The target is an N-acetyltransferase domain-containing protein from Eubacteriales.

Target sequence: MPDINLKAVLLVRLSEAELPDLEAFDCGDAEMNSFLKDEAYSEQESGMNSTILLYYQGELAAFCSVCCDSIPLSKKEREEEKIEAAYKVPAIKIARLGRAFKYKDYGVGSFLIDYVKDIAFELSASKVGVRFLTLDAYSGKEQYYSDKGFIRNEAMNKRMDGTVSMRADVFD

Starting binder sequence: MLDEFGIILRIRTENNIVVEIDEEEFDKMTSEERKRAFEYVREKLKEEGYKVLKRRRGKITVKPL

Here is the predicted structure of the unmutated complex.
Amino acid sequence: MPDINLKAVLLVRLSEAELPDLEAFDCGDAEMNSFLKDEAYSEQESGMNSTILLYYQGELAAFCSVCCDSIPLSKKEREEEKIEAAYKVPAIKIARLGRAFKYKDYGVGSFLIDYVKDIAFELSASKVGVRFLTLDAYSGKEQYYSDKGFIRNEAMNKRMDGTVSMRADVFD
Amino acid sequence: MLDEFGIILRIRTENNIVVEIDEEEFDKMTSEERKRAFEYVREKLKEEGYKVLKRRRGKITVKPL
Repeated sequence: MPDINLKAVLLVRLSEAELPDLEAFDCGDAEMNSFLKDEAYSEQESGMNSTILLYYQGELAAFCSVCCDSIPLSKKEREEEKIEAAYKVPAIKIARLGRAFKYKDYGVGSFLIDYVKDIAFELSASKVGVRFLTLDAYSGKEQYYSDKGFIRNEAMNKRMDGTVSMRADVFD
Repeated sequence: MLDEFGIILRIRTENNIVVEIDEEEFDKMTSEERKRAFEYVREKLKEEGYKVLKRRRGKITVKPL
């Protein structure tokens, strides 16, 4: 497993300057590639999300797109989390996470998750209520996110597109 | 400051700058205690000229401001 050199890592929010780099990005998922290339910038400009790019040694290695969300928690889940009677709990959603195939084994996805977790913590500490990270995991990826500290959202038990809703405590 | 939260701060200066809370102490903390510990650690790191780059549990990766 290659060791990542932190000095070679650059994290930037998508701007016009990075648009030329998006054409060559390939994570092996055509829908994800098309989102980054054709949709991410316009969605960001309309306020629907923010896209964060991870460059490694000058190459675009990964991206994620984040937005605000809220998670309905069941009574049982709220008891387990020790959250008073709030039906919907504020969260930051990782709506998209893509890793360039070349960098698949570098841990760049975990890097981005940890980076977003810190952003969410900073927001929660001083700016706006955020209690969890949330995401929708495709079948077959649930274990990957479980290894990153996510647990399944039981109150959101209907999967329209074969995904599993998951959450991670911003304070963990 | 470690006495109040039981935090063990360690800075690696060669290739990676990492600050760690002792894993056993971290596991004993409630979510609220972890929040307060991280608020404290972030403040001290800023005073030392660092900002948090990423975090997983008690392991905090930093970079110079």

All structures and binding outcomes here are computed predictions, not measurements.

We begin with F38L+V52L, which makes for a far worse predicted binder against the target. In the starting design, Phe38 in the binder's second helix lies against target Phe121, and Val52 in its third strand rests on target Asp118. Leucine removes an aromatic ring at one site and adds bulk at the other. The variant has no reliable bound pose, so we cannot tell which change matters. The starting design remains the current lead.

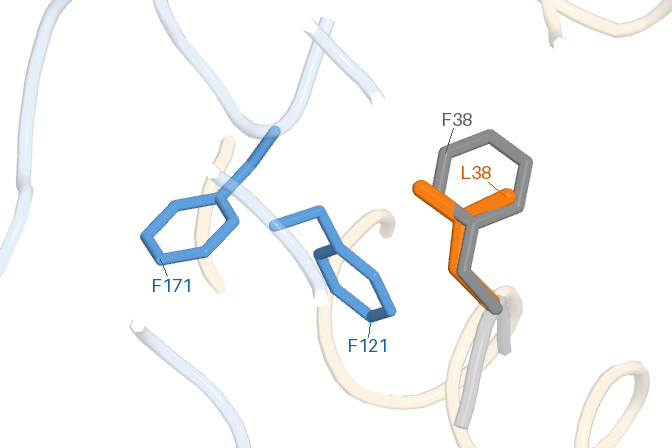
F38L near target Phe121 and Phe171, with the old side chain in gray, the new one in orange and target residues in blue. Each close-up shows one of several predicted models, with close polar atoms joined by dashes; some don't hold up in repeat predictions, and the text doesn't count them.

Applied to the current lead, K35M+V52H+R55T is predicted to disfavor binding strongly. Binder Lys35 lies across target Phe121 and Phe171, while binder Arg55 hydrogen-bonds to the backbone of target Asp114, Val170 and Asp172. Threonine is probably too short to span that distance, and histidine may crowd Val52's place, but no convincing complex emerges to check either idea. All three are dropped.

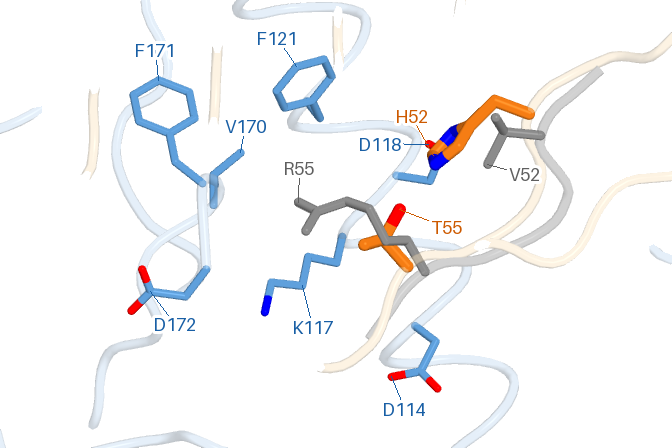
R55T and V52H laid onto the earlier design's pose, with target Asp114, Asp118, Val170 and Asp172.

In this binder, L53I+R56A boosts predicted binding. Both sit in the third strand. Leu53 contacted target Phe111 and Tyr115; Ile53 contacts Phe111 and Leu6 instead. Arg56 formed a salt bridge with target Asp114 and a hydrogen bond to the backbone of target Lys148, whereas alanine only grazes Asp114. Binder Asn16 also gains a hydrogen bond to target Asp3. Isoleucine's branched side chain favors strands and may fit this hydrophobic patch better, though the credit belongs to the pair. This variant becomes the current lead.

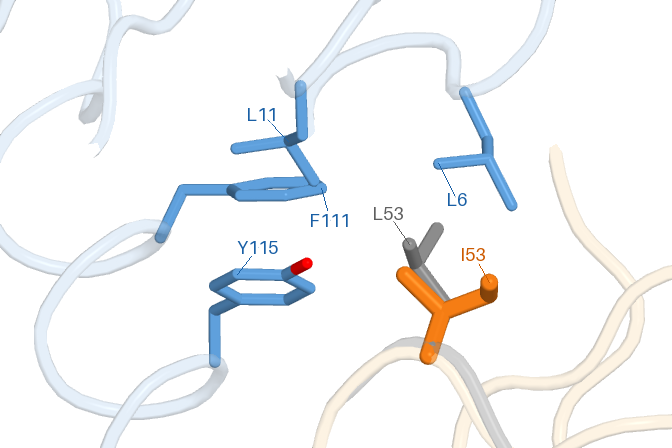
L53I among target Leu6, Leu11, Phe111 and Tyr115.

The next step, N16Q+F26G+R42M, makes for a much weaker predicted binder, with no dependable pose. In the lead, the binder's loop residue Asn16 hydrogen-bonds to target Asp3 and to the backbone of target Ile4 and Leu6. Binder Phe26 touches target Asp172, and binder Arg42 forms salt bridges with target Asp118 and Glu122. A longer amide could misplace those hydrogen bonds, glycine could loosen the first helix, and methionine has no charge. The lead stands.

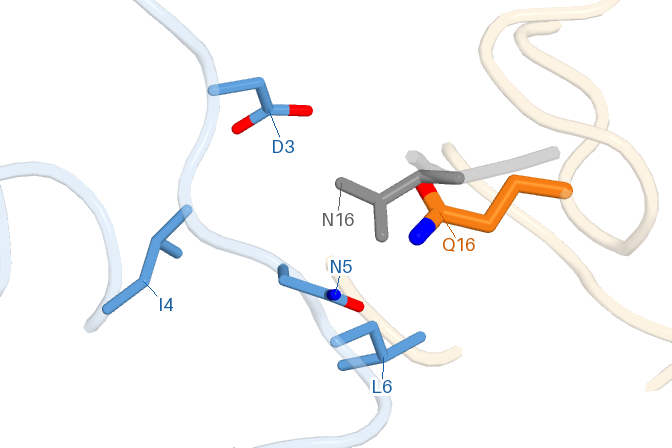
N16Q laid onto the earlier design's pose, beside target Asp3, Ile4, Asn5 and Leu6.

Applied to the current lead, R34K+E39V favors binding in the prediction. Both are in the binder's second helix. Lys34 preserves the salt bridge that arginine made with target Asp172 and now leans on target Phe171. Val39 touches target Phe121 as glutamate did, and binder Arg57 gains a salt bridge to Asp172. One plausible reading is that removing a negative charge helps near this acidic surface. Both replacements are carried forward.

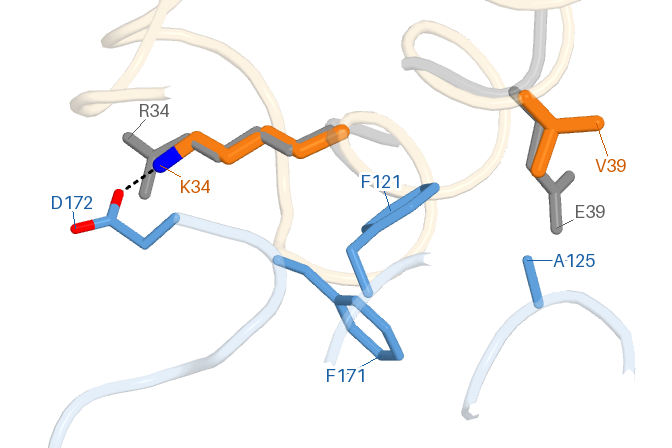
R34K and E39V with target Phe121, Ala125, Phe171 and Asp172.

In this binder, V18I+G58R+T61Y is expected to boost binding. Thr61, in the fourth strand, only brushed target Leu6. Tyrosine sets its ring against that leucine and hydrogen-bonds to target Asp3. Binder Ile18 just reaches Asp3, and Arg58 finds no lasting partner. Elsewhere the binder loses Val52's contact with target Asp118, Arg55's backbone bond to target Asp114, and the Arg57 salt bridge. Tyr61 is the likeliest source of the gain, although it is not tested alone. All three join the current lead.

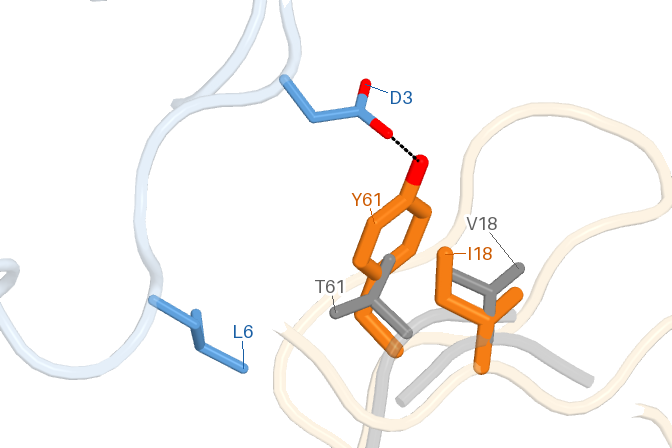
T61Y and V18I beside target Asp3 and Leu6.

Against the target, K54A+R55L makes for a far poorer predicted binder. In the lead's third strand, Lys54 lies on target Phe111 and forms a salt bridge with target Asp114, while Arg55 bonds to the backbone of target Val170 and Asp172. Removing both side chains together may leave this strand with too few polar anchors, but the variant cannot be placed on the target with any certainty. It is set aside.

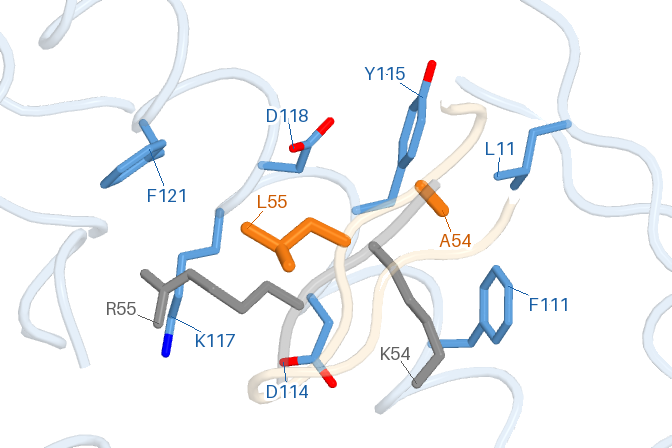
R55L and K54A with target Phe111, Asp114, Lys117, Asp118 and Phe121.

Applied to the current lead, A56R+K63T disfavors predicted binding. Restoring binder Arg56 restores its salt bridge with target Asp114. In the fourth strand, however, Thr63 loses the contact that lysine made with target Leu6. The cost could come from that loss, from the arginine, or from both. Notice that an added salt bridge does not guarantee a better design. The lead keeps Ala56 and Lys63.

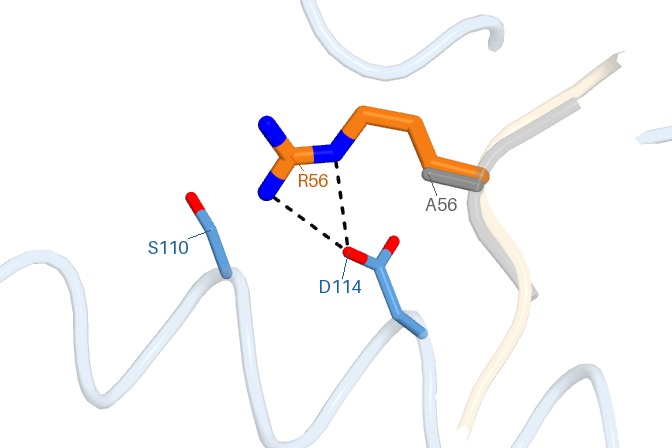
A56R near target Ser110 and Asp114.

In this binder, F26N+K34E+K35M sharply reduces predicted binding and leaves no credible pose. Binder Phe26 and Lys34 both meet target Asp172, and Lys35 covers target Phe121 and Phe171. Glutamate at 34 would put a negative charge where a salt bridge to aspartate used to be. Repulsion is a reasonable suspect, though the other replacements may contribute. None is kept.

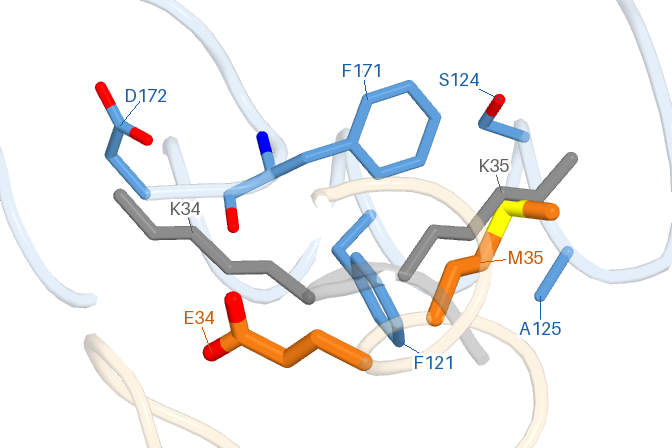
K35M and K34E near target Phe121, Phe171 and Asp172.

Now take F38L+R42Y+K54A, which makes for a better predicted binder. Binder Leu38 touches target Phe121 and Phe171, where phenylalanine touched only Phe121. Tyr42 trades arginine's salt bridge with target Asp118 for a hydrogen bond, and lies against target Phe121 and Glu122. Ala54 gives up its salt bridge but stays against target Phe111 and Asp114. Binder Val52 and Arg55 regain their lost contacts and Arg57 touches target Asp172, while Lys35 and Val39 leave Phe121.

The small alanine may let the strand settle closer. F38L and K54A each appeared in an earlier losing combination, so a failed group does not condemn every member. This becomes the current lead.

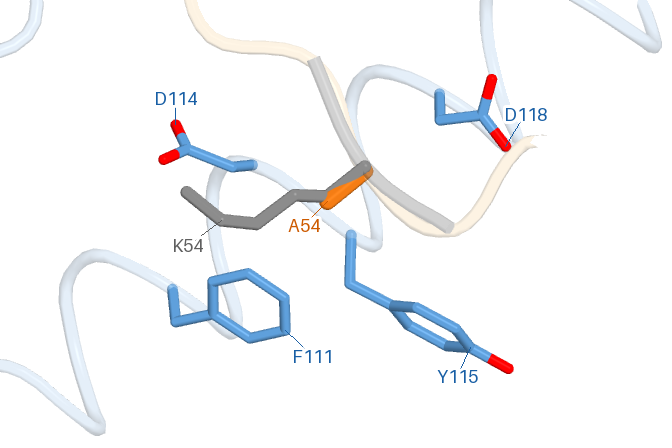
K54A with target Phe111, Asp114, Tyr115 and Asp118.

Applied to the current lead, R10I+K44R is essentially binding-neutral in the prediction. Position 10 in the binder's first strand and position 44 in its second helix make no sustained contact with the target before or after, which probably explains the result. The lead is retained.

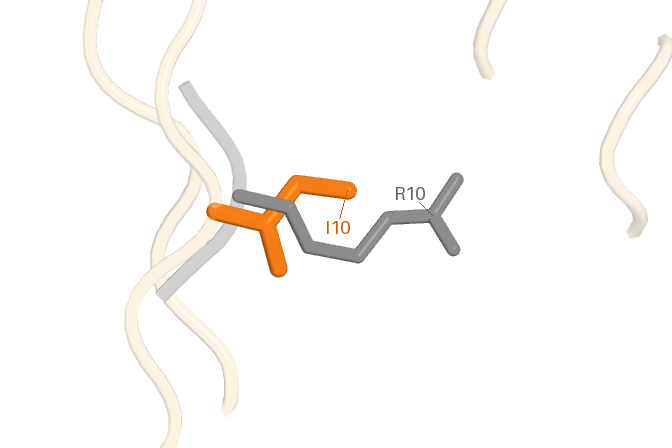
R10I, with no target residue close enough to be drawn.

In this binder, Y40W+R55L does not appreciably alter predicted binding. Position 40 stays clear of the target. Binder Leu55 keeps the main-chain bond to target Asp114 and loses arginine's bonds to target Val170 and Asp172. In exchange, it nestles against target Lys117, Asp118 and Phe121, and no longer holds a positive charge near Lys117. These effects may cancel. Since R55L is tolerated here alongside Ala54, the earlier failure of that pair apparently depended on the surrounding sequence. The lead is unchanged.

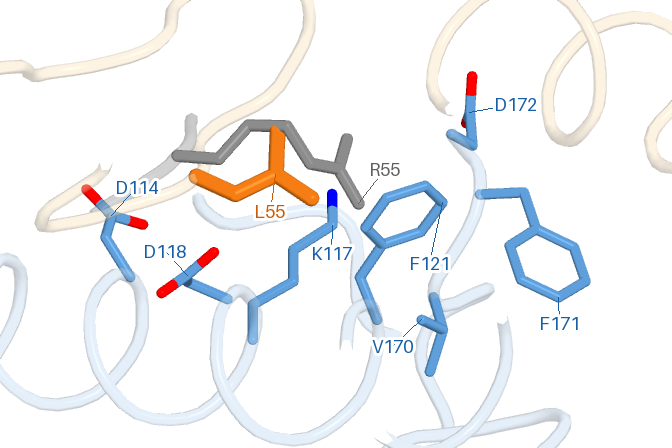
R55L with target Asp114, Lys117, Asp118, Phe121, Val170 and Asp172.

Against the target, M1G+S31P+R55L makes for about the same predicted binder. Binder position 1 is off the interface, and Leu55 behaves as before. In the second helix, Ser31 hydrogen-bonded to target Arg131 and Asp169; proline only skims them and Phe171. Binder Val39 and Ala56 pick up contacts with target Phe121 and Asp114, respectively, and Arg58 takes over from Arg57 at target Asp172. Serine's hydrogen bonds thus seem dispensable in this combination. Nothing is carried forward.

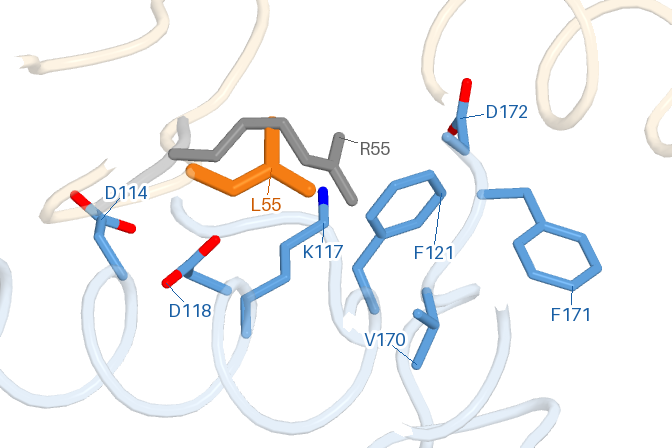
R55L near target Lys117, Asp118 and Phe121.

Applied to the current lead, V41I+R55L is also predicted to be roughly neutral. Binder position 41 does not engage the target with either side chain, and Leu55 again rests on target Lys117, Asp118 and Phe121, with small rearrangements around target Asp114 and Asp172. The repeated result suggests that leucine and arginine are comparable solutions at 55 in this lead, which keeps its arginine.

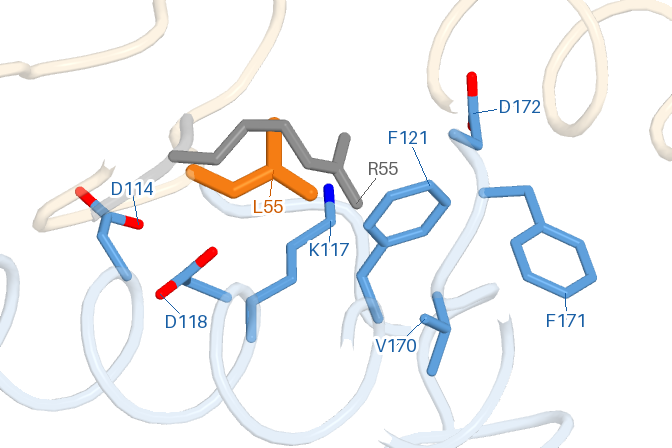
R55L beside target Asp114, Lys117, Phe121 and Phe171.

In this binder, K35P+R55K+A56M greatly reduces predicted binding, and no trustworthy complex forms. Binder Lys35 rests on target Phe171, and proline there could distort the second helix. Lysine at 55 keeps a positive charge near target Lys117 with fewer hydrogen-bonding options than arginine. Methionine adds bulk at 56, beside target Asp114. Any of these could be responsible, and the lead stays.

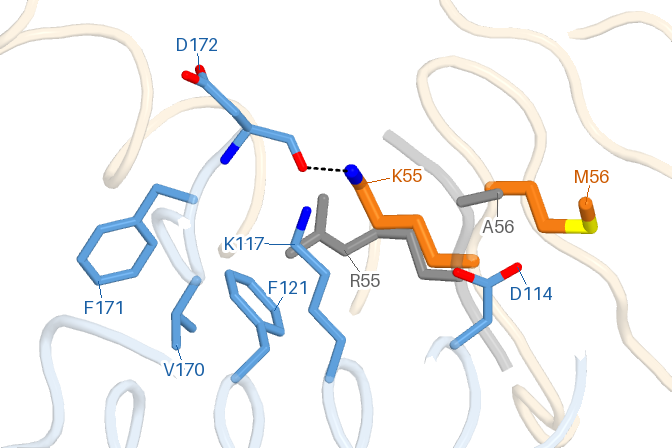
R55K and A56M near target Asp114, Lys117, Val170 and Asp172.

N16M+S31A+V52W makes for a far worse predicted binder, again without a settled pose. Methionine cannot reproduce binder Asn16's hydrogen bonds to the target backbone at Ile4 and Leu6. Alanine removes Ser31's hydroxyl, although the proline variant managed without it. Tryptophan is much larger than the valine lying against target Asp118. Positions 16 and 52 are therefore the stronger suspects, and the variant is discarded.

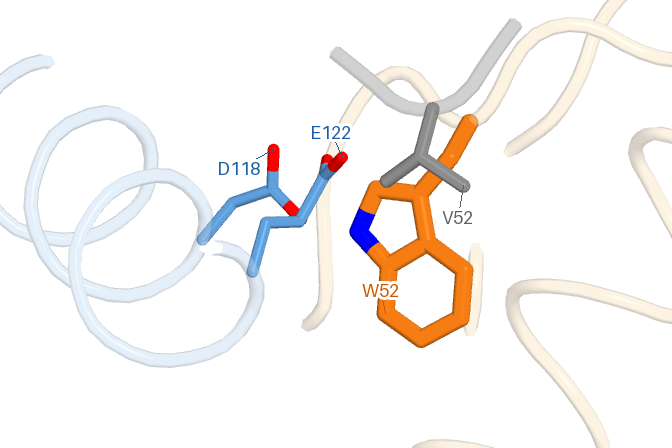
V52W laid onto the earlier design's pose, near target Asp118 and Glu122.

Applied to the current lead, S31K+V52Y strongly disfavors predicted binding, and its placement is uncertain. Binder Lys31 would bring a long, positive side chain near target Arg131, and Tyr52 a ring into the valine's spot by target Asp118. Leucine, histidine, tryptophan and tyrosine at 52 have all appeared in failing variants. This suggests limited room, although each came with other replacements. The lead holds.

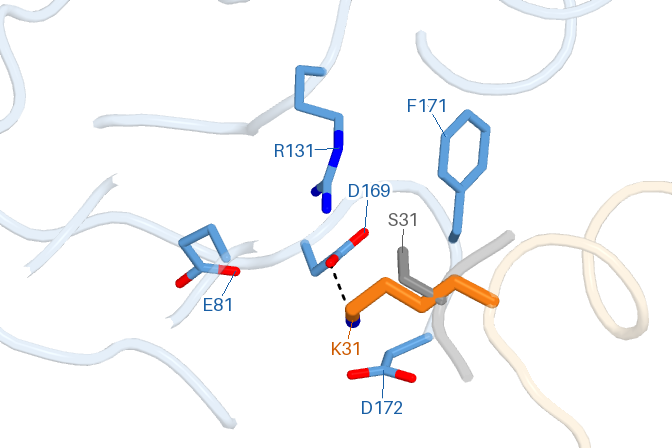
S31K with target Glu81, Arg131, Asp169, Phe171 and Asp172.

In this binder, Y42V+A54Y reduces predicted binding by a wide margin. Binder Val42 loses tyrosine's contacts with target Asp118, Phe121 and Glu122. Tyr54 looks productive, touching target Leu6 and Phe111 and hydrogen-bonding to Asp114, and binder Arg55 gains a salt bridge with Asp118. Yet binder Asn16 loses its bonds to the target backbone, and Val52 leaves Asp118. The large ring may wedge the partners apart while the short valine leaves a gap. Neither replacement is kept.

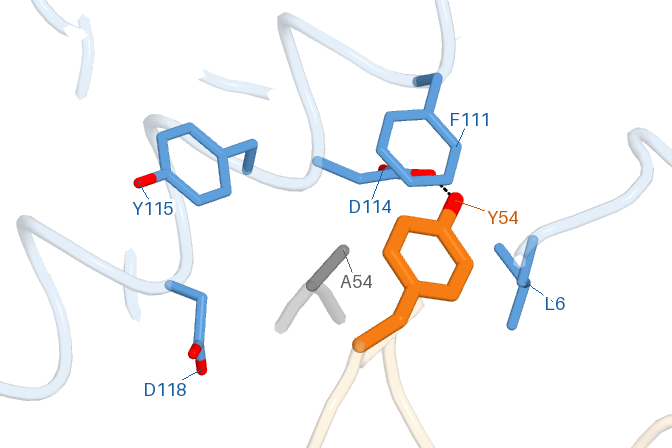
A54Y among target Leu6, Phe111, Asp114, Tyr115 and Asp118.

The best design overall is the lead established by F38L+R42Y+K54A, which also carries L53I+R56A, R34K+E39V and V18I+G58R+T61Y. It is predicted to bind far better than the start, and its interface is modelled with confidence.

Final binder sequence: MLDEFGIILRIRTENNIIVEIDEEEFDKMTSEEKKRALVYVYEKLKEEGYKVIARARRKIYVKPL

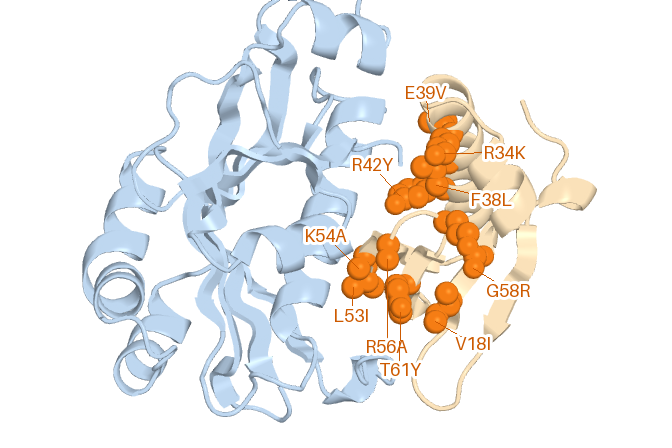
The whole final complex, with the target in pale blue, the binder in pale orange and side chains that differ from the start as orange spheres.

What does this target want from a binder? Around target Leu6 and Phe111, the predictions favor hydrophobic cover from binder Ile53 and Tyr61, with a short amide, Asn16, bonding to the nearby target backbone. Along the target helix bearing Asp114 and Asp118, they favor compact side chains, Val52, Ala54 and Ala56, and a main-chain hydrogen bond from position 55, where arginine or leucine serves. At target Phe121 and Phe171, they favor binder Leu38, the long side chain of Lys35, and Tyr42, which also hydrogen-bonds to Asp118. Near target Asp172, they favor positive charge from binder Lys34 and Arg57, with Phe26 alongside. Binder Ser31 adds hydrogen bonds to target Arg131 and Asp169 but appears less essential.

The predictions argue against enlarging binder position 52, a bulky ring at 54, a short side chain at 42, negative charge at 34, and replacing Asn16, Phe26 or Lys35. Because the replacements always came in groups, these preferences are inferences from combinations, and none is established for a single residue.